# Reading the interface of a minibinder for chloramphenicol acetyltransferase

The starting design is an 87-residue minibinder that lays two helices against its target, chloramphenicol acetyltransferase. All structures and binding outcomes here come from computation, not measurement.

Target sequence: MPKRIPMDHYPRRDHFRYFLSLANPFLSLTIQVDVTELTLACKECGASFYMLFLHAVAQAADLVPQLRQRIRGEGIVEYESCSTSHTELLPDDTYCYCTVHHHMPLAEYLPQAEAARAAARGNATIEEEAAEADSQYFISCLPWLHFTELVNPTGIDSNPRFTWGKYEPDYRGRLMLPLSICVHHGLVDGLHIARFCEHLEASIARNARELTALQSTNGG

Starting design: SPLSPRQRRRLERLLRFLEEFERELEEGLATVEELLRANEKEAQSGSGESEEEREEEREMFEAAEEYIQAQLAEVREMIEEIRRMLA

Here is the predicted structure of the unmutated complex.
Amino acid sequence: MPKRIPMDHYPRRDHFRYFLSLANPFLSLTIQVDVTELTLACKECGASFYMLFLHAVAQAADLVPQLRQRIRGEGIVEYESCSTSHTELLPDDTYCYCTVHHHMPLAEYLPQAEAARAAARGNATIEEEAAEADSQYFISCLPWLHFTELVNPTGIDSNPRFTWGKYEPDYRGRLMLPLSICVHHGLVDGLHIARFCEHLEASIARNARELTALQSTNGG
Amino acid sequence: SPLSPRQRRRLERLLRFLEEFERELEEGLATVEELLRANEKEAQSGSGESEEEREEEREMFEAAEEYIQAQLAEVREMIEEIRRMLA
């Protein structure tokens, strides 16, 4: 059960109400993320880059309270943790949705994430109606495109949306991945996005190190 | 003609910039070569991406390798020229 924010003591109350009144209250940014070490670790260990990066994004987002907040009427609730809902491409070039939980050690996360993906593909549906949908980050991937800007379709929900594309090497040989971040501006300011980016960098580095450590203990 | 003190200072600043750029390119080349080795190791394990996806990535890394090598050659030639001018 999420906790209600006491609005009488919410410092951003006036900003929240202003953006709640707008027809398009969303703020979108695209950043370039250095994924070189994570990619190397995934290739060395035979692990899915997609699942490791998804985990890093979810962990980083959970460290920023404003990304765990959702609008309820004229008020705000905050979840203790959020799961992800991402798109899975199907053989007929349509999509289904897959829920993944990330609050577990990587050794448990990776097989559970793969099982969730397999289950979602076997039960393909386009509906995201469960009570859990409110507490999710919405994830999409454009693996064919190294984009520099993305404008998301937006609905009436306040969930953060993360979309990433195709990484490419820059002149330094660093693999740079475009990541689109779309948030409700009534809940989230640029400072909160900056904190997310700092946490993301740390979470990516941590996942690369932990993945390599798992390889060593499993006989490499 | 001999270099004025102002001309010499300008060339020395450019040389330092080019030497730093050379180091960055050398590091980039090493990184791309590591990615190529990791991509080959992934193929031998038989896990992860499809063979087509691995081949596409190999081509991308090889193109980056060629690009960086070409830039290094040009920067090194510029460095040599400036060093001759300062000698």

The binder's first helix runs along target Leu40, Lys43 and Glu44 and also reaches Tyr171, Gly173 and Leu175. Its second helix meets the target stretch from Lys166 to Pro169, along with Lys43 and Leu175. Every replacement below is in the binder, and each design is built from and compared with the current lead, initially the starting design.

## 1. G28I, E34N, M60H, I68T

Problem: Gly28 grazes target Arg172 and Gly173, Glu34 rests on Leu40, Met60 lies along Tyr167 to Pro169, and Ile68 brushes Tyr171 and Gly173. If we swap in these replacements, is the binder predicted to hold on any differently?

Solution: Yes, its modelled hold is far weaker. No reliable placement emerges, so the loss cannot be traced to any one replacement.

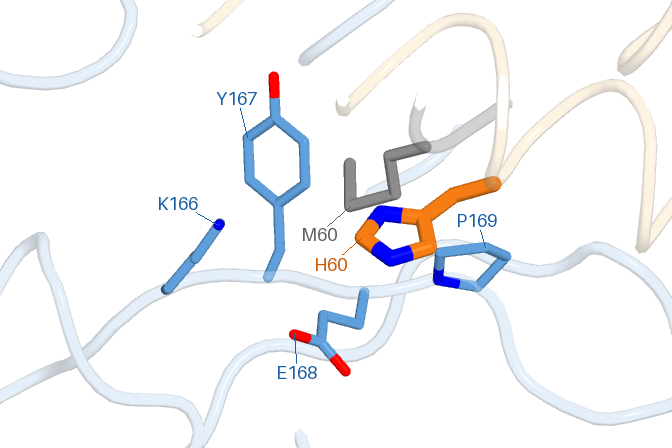
M60H beside target Lys166 to Pro169, with the old side chain gray, the new one orange and target residues blue. These views use one predicted model apiece and draw its polar contacts as dashes; the text follows the consensus of the predictions, so the two can differ.

## 2. E34M, A38D, N39E, K41H

Problem: Glu34 rests on target Leu40, Ala38 sits against Lys43, Asn39 hydrogen-bonds to Lys43, and Lys41 forms a salt bridge with Glu44. Assume all four are replaced. Is binding predicted to drop?

Solution: Yes, it is predicted to drop. The binder shifts, the new side chains make glancing contact at most, and binder Glu57 loses target Lys43 and Tyr167. Adding acids near a lysine apparently does not ensure pairing.

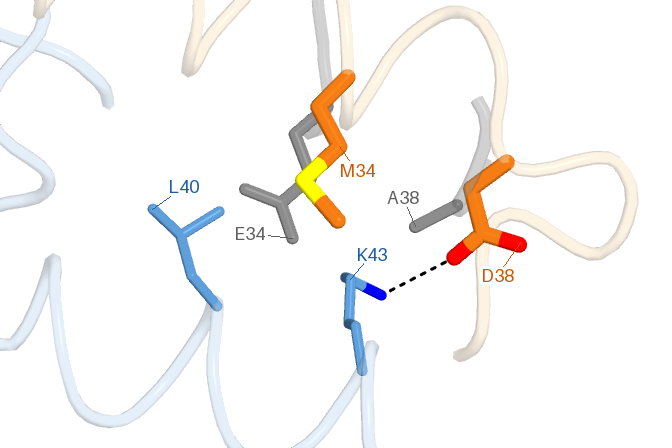
A38D and E34M near target Leu40 and Lys43, with the old binder overlaid on the new pose.

## 3. E27L, E49R, E56Y, M60E

Problem: Glu27 has no lasting target partner, Glu49 grazes Lys43 and Tyr167, Glu56 pairs with Lys166, and Met60 covers Tyr167 to Pro169. Is this variant a stronger binder in the model?

Solution: No, it is predicted to be weaker. Glu60 takes over the salt bridge to target Lys166 but sits near Glu168, while Arg49 approaches Lys43. Repulsion between like charges may contribute, as may losing methionine's nonpolar contact.

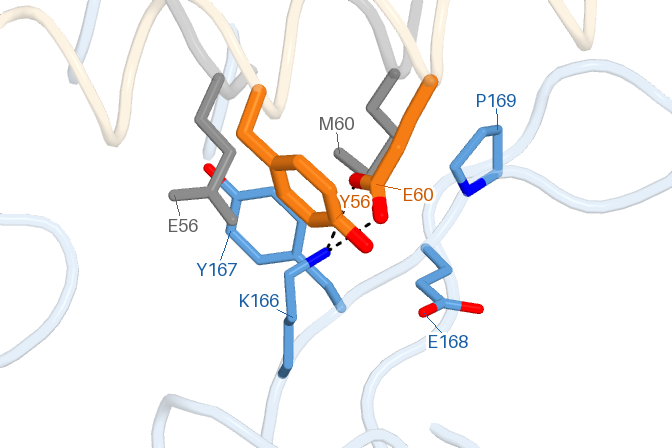
M60E and E56Y beside target Lys166 to Pro169.

## 4. E49T

Problem: Glu49, in a binder loop, only brushes target Lys43 and Tyr167. Evaluate the effect of E49T on predicted affinity.

Solution: There is no discernible effect on computed affinity. Thr49 makes no lasting contact, and binder Asn39 loses its hydrogen bond to target Lys43. Glu49 seems to contribute little here.

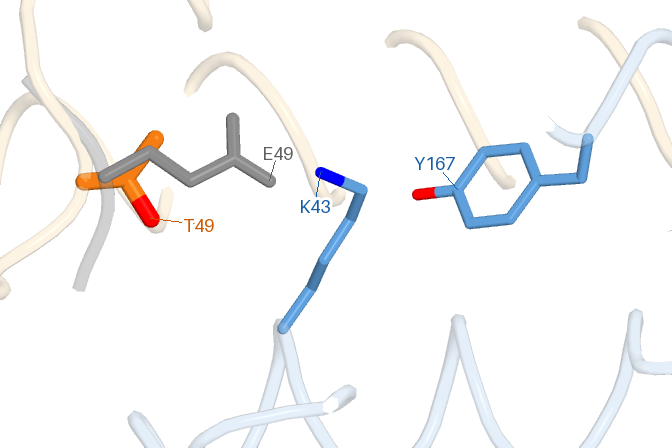
E49T near target Lys43 and Tyr167.

## 5. E57D

Problem: Glu57, on the second helix, forms a salt bridge with target Lys43 and both hydrogen-bonds to and leans on Tyr167. What happens to predicted binding with E57D?

Solution: It likely goes up, and this design becomes the current lead. Asp57 keeps those contacts and also pairs with target Lys166. The shorter side chain probably holds the charge better between the lysines. Elsewhere, binder Gly48 gains a backbone hydrogen bond with target Gly46, while binder Lys41 loses its salt bridge to Glu44.

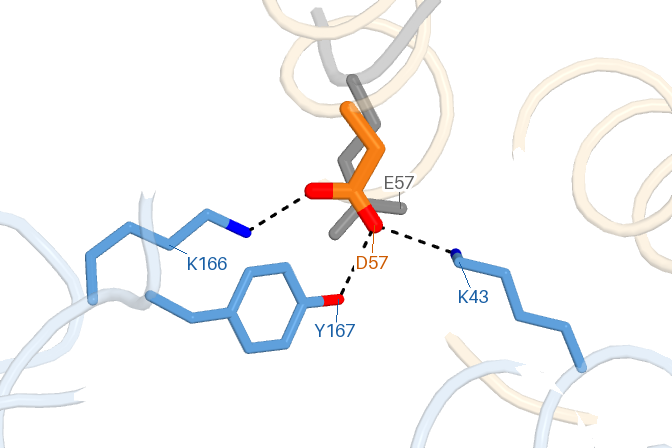
E57D among target Lys43, Lys166 and Tyr167.

## 6. T31L

Problem: Thr31, on the first helix, lightly touches target Thr36 and Gly173. In short, what is the expected effect of T31L on binding?

Solution: It is expected to have essentially no effect, so it is not kept. The larger Leu31 settles against target Thr36, Gly173 and Arg174, showing that added contact need not improve a prediction.

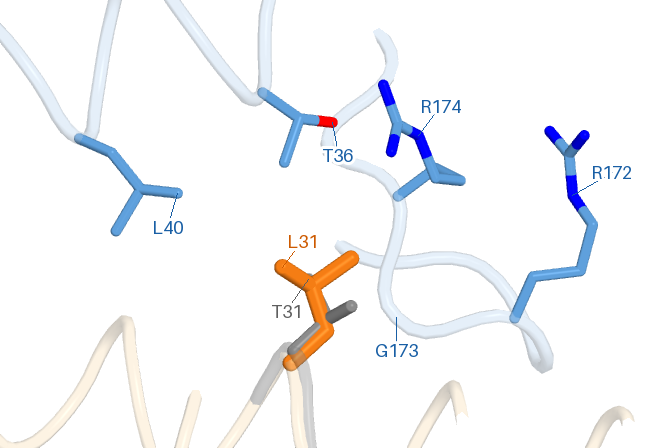
T31L near target Thr36, Leu40 and Arg172 to Arg174.

## 7. E24D, E34L, D57W, M60F

Problem: Glu24 pairs with target Arg172, Glu34 rests on Leu40 near Glu44, Asp57 engages Lys43, Lys166 and Tyr167, and Met60 covers Tyr167 to Pro169. With these replacements swapped in, does the modelled hold change?

Solution: Yes, the binder is predicted to lose much of its hold, and its position becomes uncertain. Trading the acid between the lysines for bulky tryptophan is a plausible cause, though this design does not isolate it.

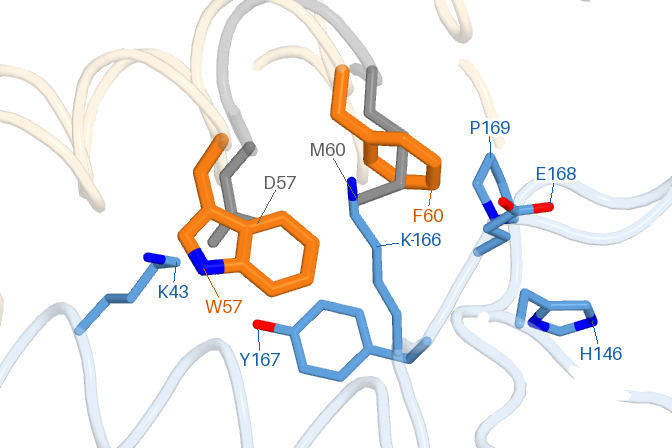
M60F and D57W with target Lys43, His146 and Lys166 to Pro169.

## 8. L35E

Problem: Leu35, on the first helix, nestles against target Leu40 and Leu175. Assume L35E is introduced. Is binding predicted to drop?

Solution: Yes, it is predicted to drop sharply, with no dependable binding arrangement. The target's leucines form a greasy patch, where a carboxylate would probably shed its water without finding a compensating partner.

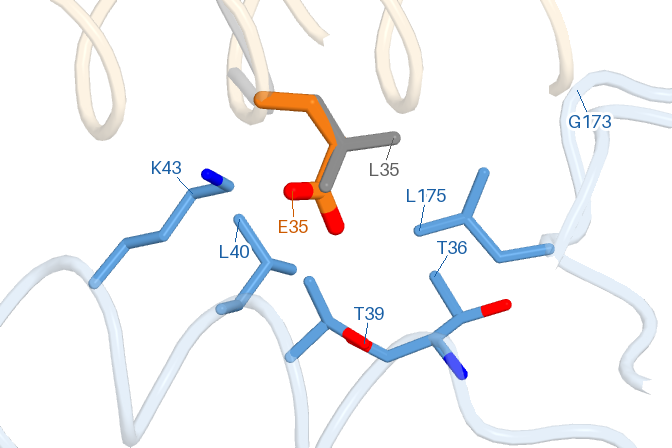
L35E overlaid on the earlier design's pose, among target Thr36, Thr39, Leu40, Lys43, Gly173 and Leu175.

## 9. F21N, R37K, N39E, A64V

Problem: Phe21 leans on target Tyr171, Arg37 has no regular partner, Asn39 lies against and hydrogen-bonds to Lys43, and Ala64 touches Pro169. Is this variant a stronger predicted binder?

Solution: No, it comes out weaker. Val64 still meets target Pro169, but Asn21 leaves Tyr171 and Glu39 only skims Lys43. Binder Asp57 also loses Lys166, which pairs with binder Glu56 instead. Looser contact with the lysines may be responsible.

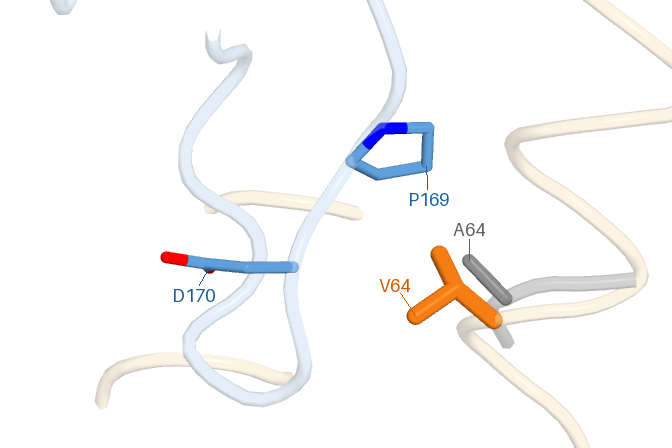
A64V beside target Pro169 and Asp170.

## 10. D57M

Problem: Asp57 bridges target Lys43 and Lys166 and hydrogen-bonds to Tyr167 while resting against it. Evaluate the effect of D57M on computed affinity.

Solution: Predicted affinity decreases greatly. Met57 still lies against target Tyr167, but the salt bridges and hydrogen bond disappear. This single replacement suggests that the site needs the carboxylate, and that nonpolar contact cannot stand in for it.

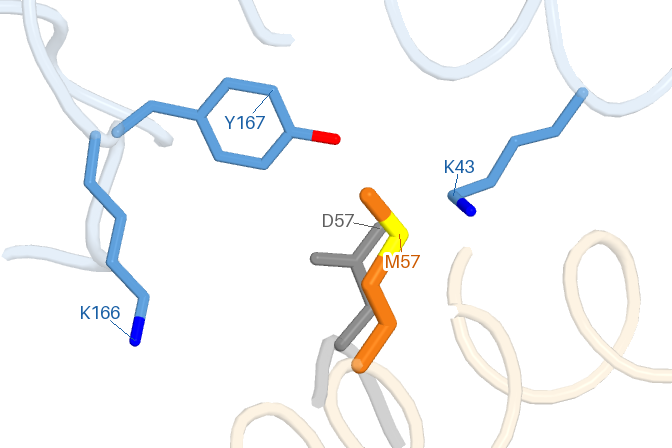
D57M among target Lys43, Lys166 and Tyr167.

## 11. F21L

Problem: The ring of binder Phe21 lies against target Tyr171. What happens to modelled binding in the F21L variant?

Solution: It likely stays put. Leu21 no longer keeps in touch with the target, so this aromatic contact appears dispensable.

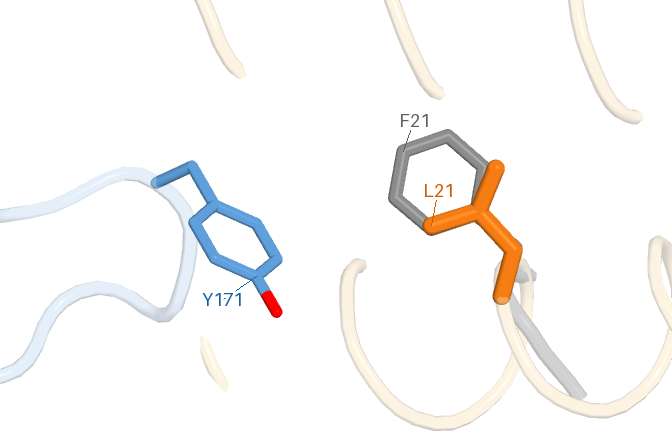
F21L near target Tyr171.

## 12. E34Q

Problem: Glu34 rests on target Leu40, with its negative charge near Glu44. Briefly, what is the expected effect of E34Q?

Solution: Binding is expected to stay about the same. Gln34 preserves the contact with target Leu40 and removes the charge, suggesting that any repulsion from Glu44 costs little.

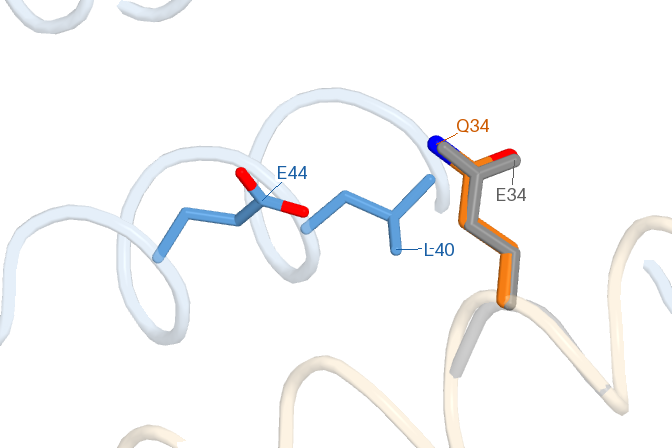
E34Q beside target Leu40 and Glu44.

## 13. N39H

Problem: Asn39 lies against target Lys43 and hydrogen-bonds to it. If we swap in N39H, does the binder hold on differently in the model?

Solution: Yes, its predicted hold weakens. His39 makes the same kinds of contact with target Lys43, so local contacts do not explain the result. Binder Gly48 loses its bond to target Gly46, perhaps reflecting a small adjustment around the larger ring.

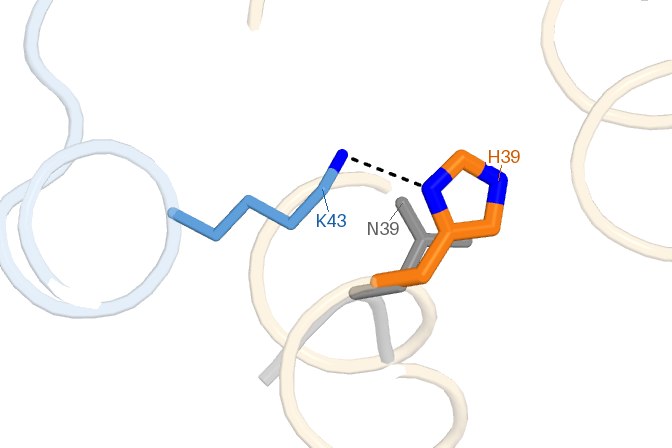
N39H beside target Lys43.

## 14. A38M, E42V, S47G, M60F

Problem: Ala38 and Glu42 both lie against target Lys43, Glu42 with a salt bridge. Ser47 brushes Gly46, and Met60 covers Tyr167 to Pro169. Assume all four are replaced. Is binding predicted to drop?

Solution: Yes, a steep drop is predicted. Met38 meets target Leu40 and Glu44 instead, Val42 touches Lys43 without a charge to offer, and Phe60 leaves the Tyr167 stretch for His146. The lost salt bridge and the relocated contact at position 60 could each matter.

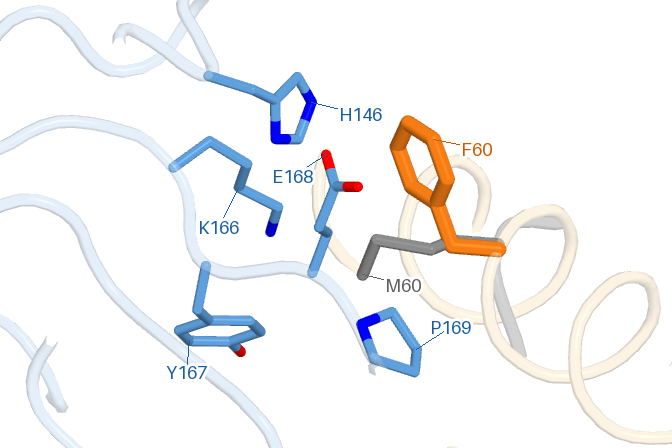
M60F with target His146 and Lys166 to Pro169.

## 15. E24A, L25I, G48R, D57A

Problem: Glu24 pairs with target Arg172, Leu25 grazes Tyr171, Gly48 bonds to Gly46 through the backbone, and Asp57 engages Lys43, Lys166 and Tyr167. Is this variant predicted to bind more strongly?

Solution: No, it is a weaker binder in the model. Ala24, Ile25 and Arg48 have no lasting target contacts, and Ala57 merely brushes Lys43. Losing the acid at 57 is a likely contributor, as with D57M, although binder Glu56 picks up target Lys166.

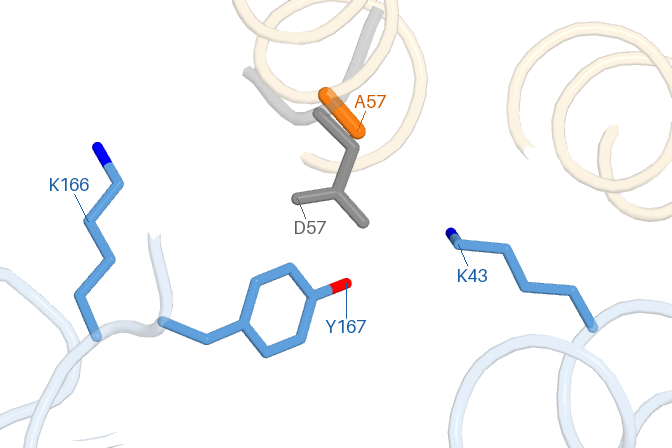
D57A among target Lys43, Lys166 and Tyr167.

## 16. G48S

Problem: Gly48, in the binder loop, shares a backbone hydrogen bond with target Gly46. Evaluate the effect of G48S on predicted affinity.

Solution: Computed affinity shows no discernible change. Ser48 gives up the bond, which suggests that its loss alone does not account for the setbacks in earlier designs.

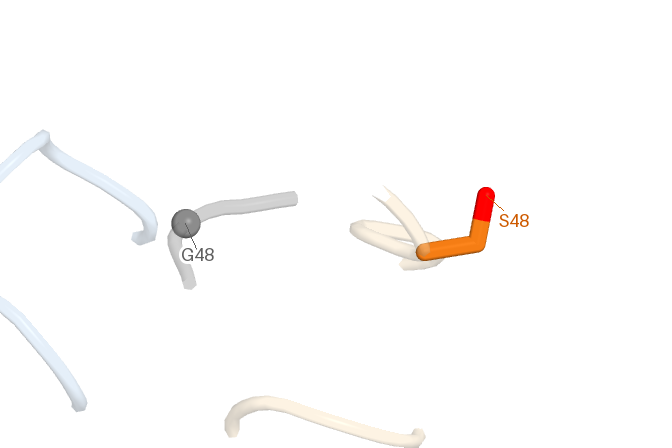
G48S, with the old binder overlaid on the new pose and no target residue close enough to draw.

## 17. G28D

Problem: Gly28, on the first helix, just touches target Arg172 and Gly173. What happens to predicted binding with G28D?

Solution: It likely goes down a long way. Asp28 forms a salt bridge with target Arg172, but binder Asp57 loses Lys166, Phe21 loses Tyr171, and Gly48 loses Gly46. A side chain here may crowd the target loop and disturb the wider fit, which is also consistent with the design containing G28I.

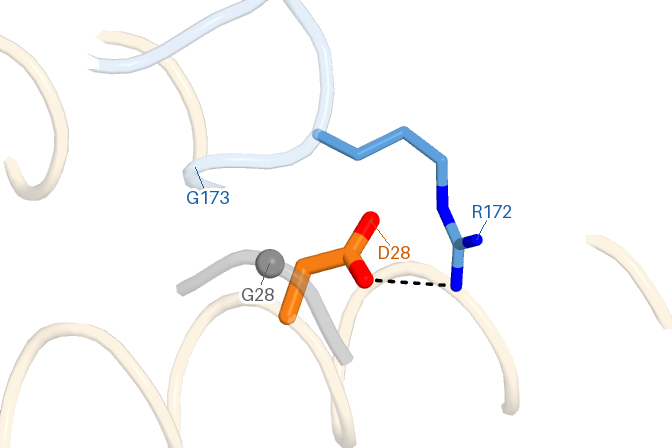
G28D beside target Arg172 and Gly173.

## 18. E24G, T31L, S45I, I68H

Problem: Glu24 pairs with target Arg172, Thr31 grazes Thr36 and Gly173, Ser45 has no regular partner, and Ile68 brushes Tyr171 and Gly173. In short, what is the expected effect of these replacements?

Solution: They are expected to enhance binding, and this design becomes the current lead. Leu31 lies against target Thr36, Gly173 and Arg174, Ile45 covers Cys45 and Gly46, and His68 rests on Tyr171 while hydrogen-bonding to its backbone. Gly24 gives up Arg172's salt bridge, which binder Glu27 takes over. Broader contact probably helps, but no single replacement can be credited, and T31L alone was neutral.

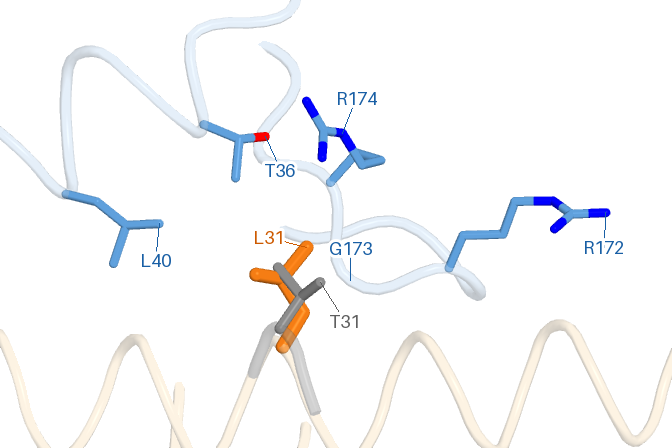
T31L near target Thr36, Leu40 and Arg172 to Arg174.

## The resulting complex

Design 18 is the overall best, carrying E57D together with E24G, T31L, S45I and I68H. It is predicted to bind far better than the starting design, and its interface is modelled with confidence.

Final design: SPLSPRQRRRLERLLRFLEEFERGLEEGLALVEELLRANEKEAQIGSGESEEEREEDREMFEAAEEYHQAQLAEVREMIEEIRRMLA

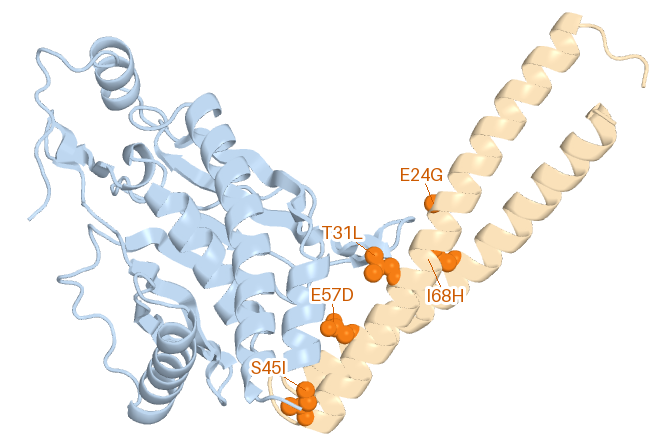
The whole final complex, with the target pale blue, the binder pale orange and side chains that differ from the start as orange spheres.

## What this target wants

The predictions favor a short acid at binder position 57, between target Lys43 and Lys166 and beside Tyr167, and a nonpolar residue such as leucine at 35, against target Leu40 and Leu175. They also favor keeping glycine at 28 and asparagine at 39. Met60 along target Lys166 to Pro169 and Glu42 at Lys43 look worth preserving, though both were replaced only in combination.

Around this core, the predictions favor Gly24, Leu31, Ile45 and His68 as a set. Binder positions 21, 34, 48 and 49 tolerate the single replacements tried.

The models argue against burying a charge in the leucine patch, removing the acid at 57 or adding a side chain at 28, and they suggest caution in placing like charges together. A new contact appears useful only when the rest of the interface stays well seated.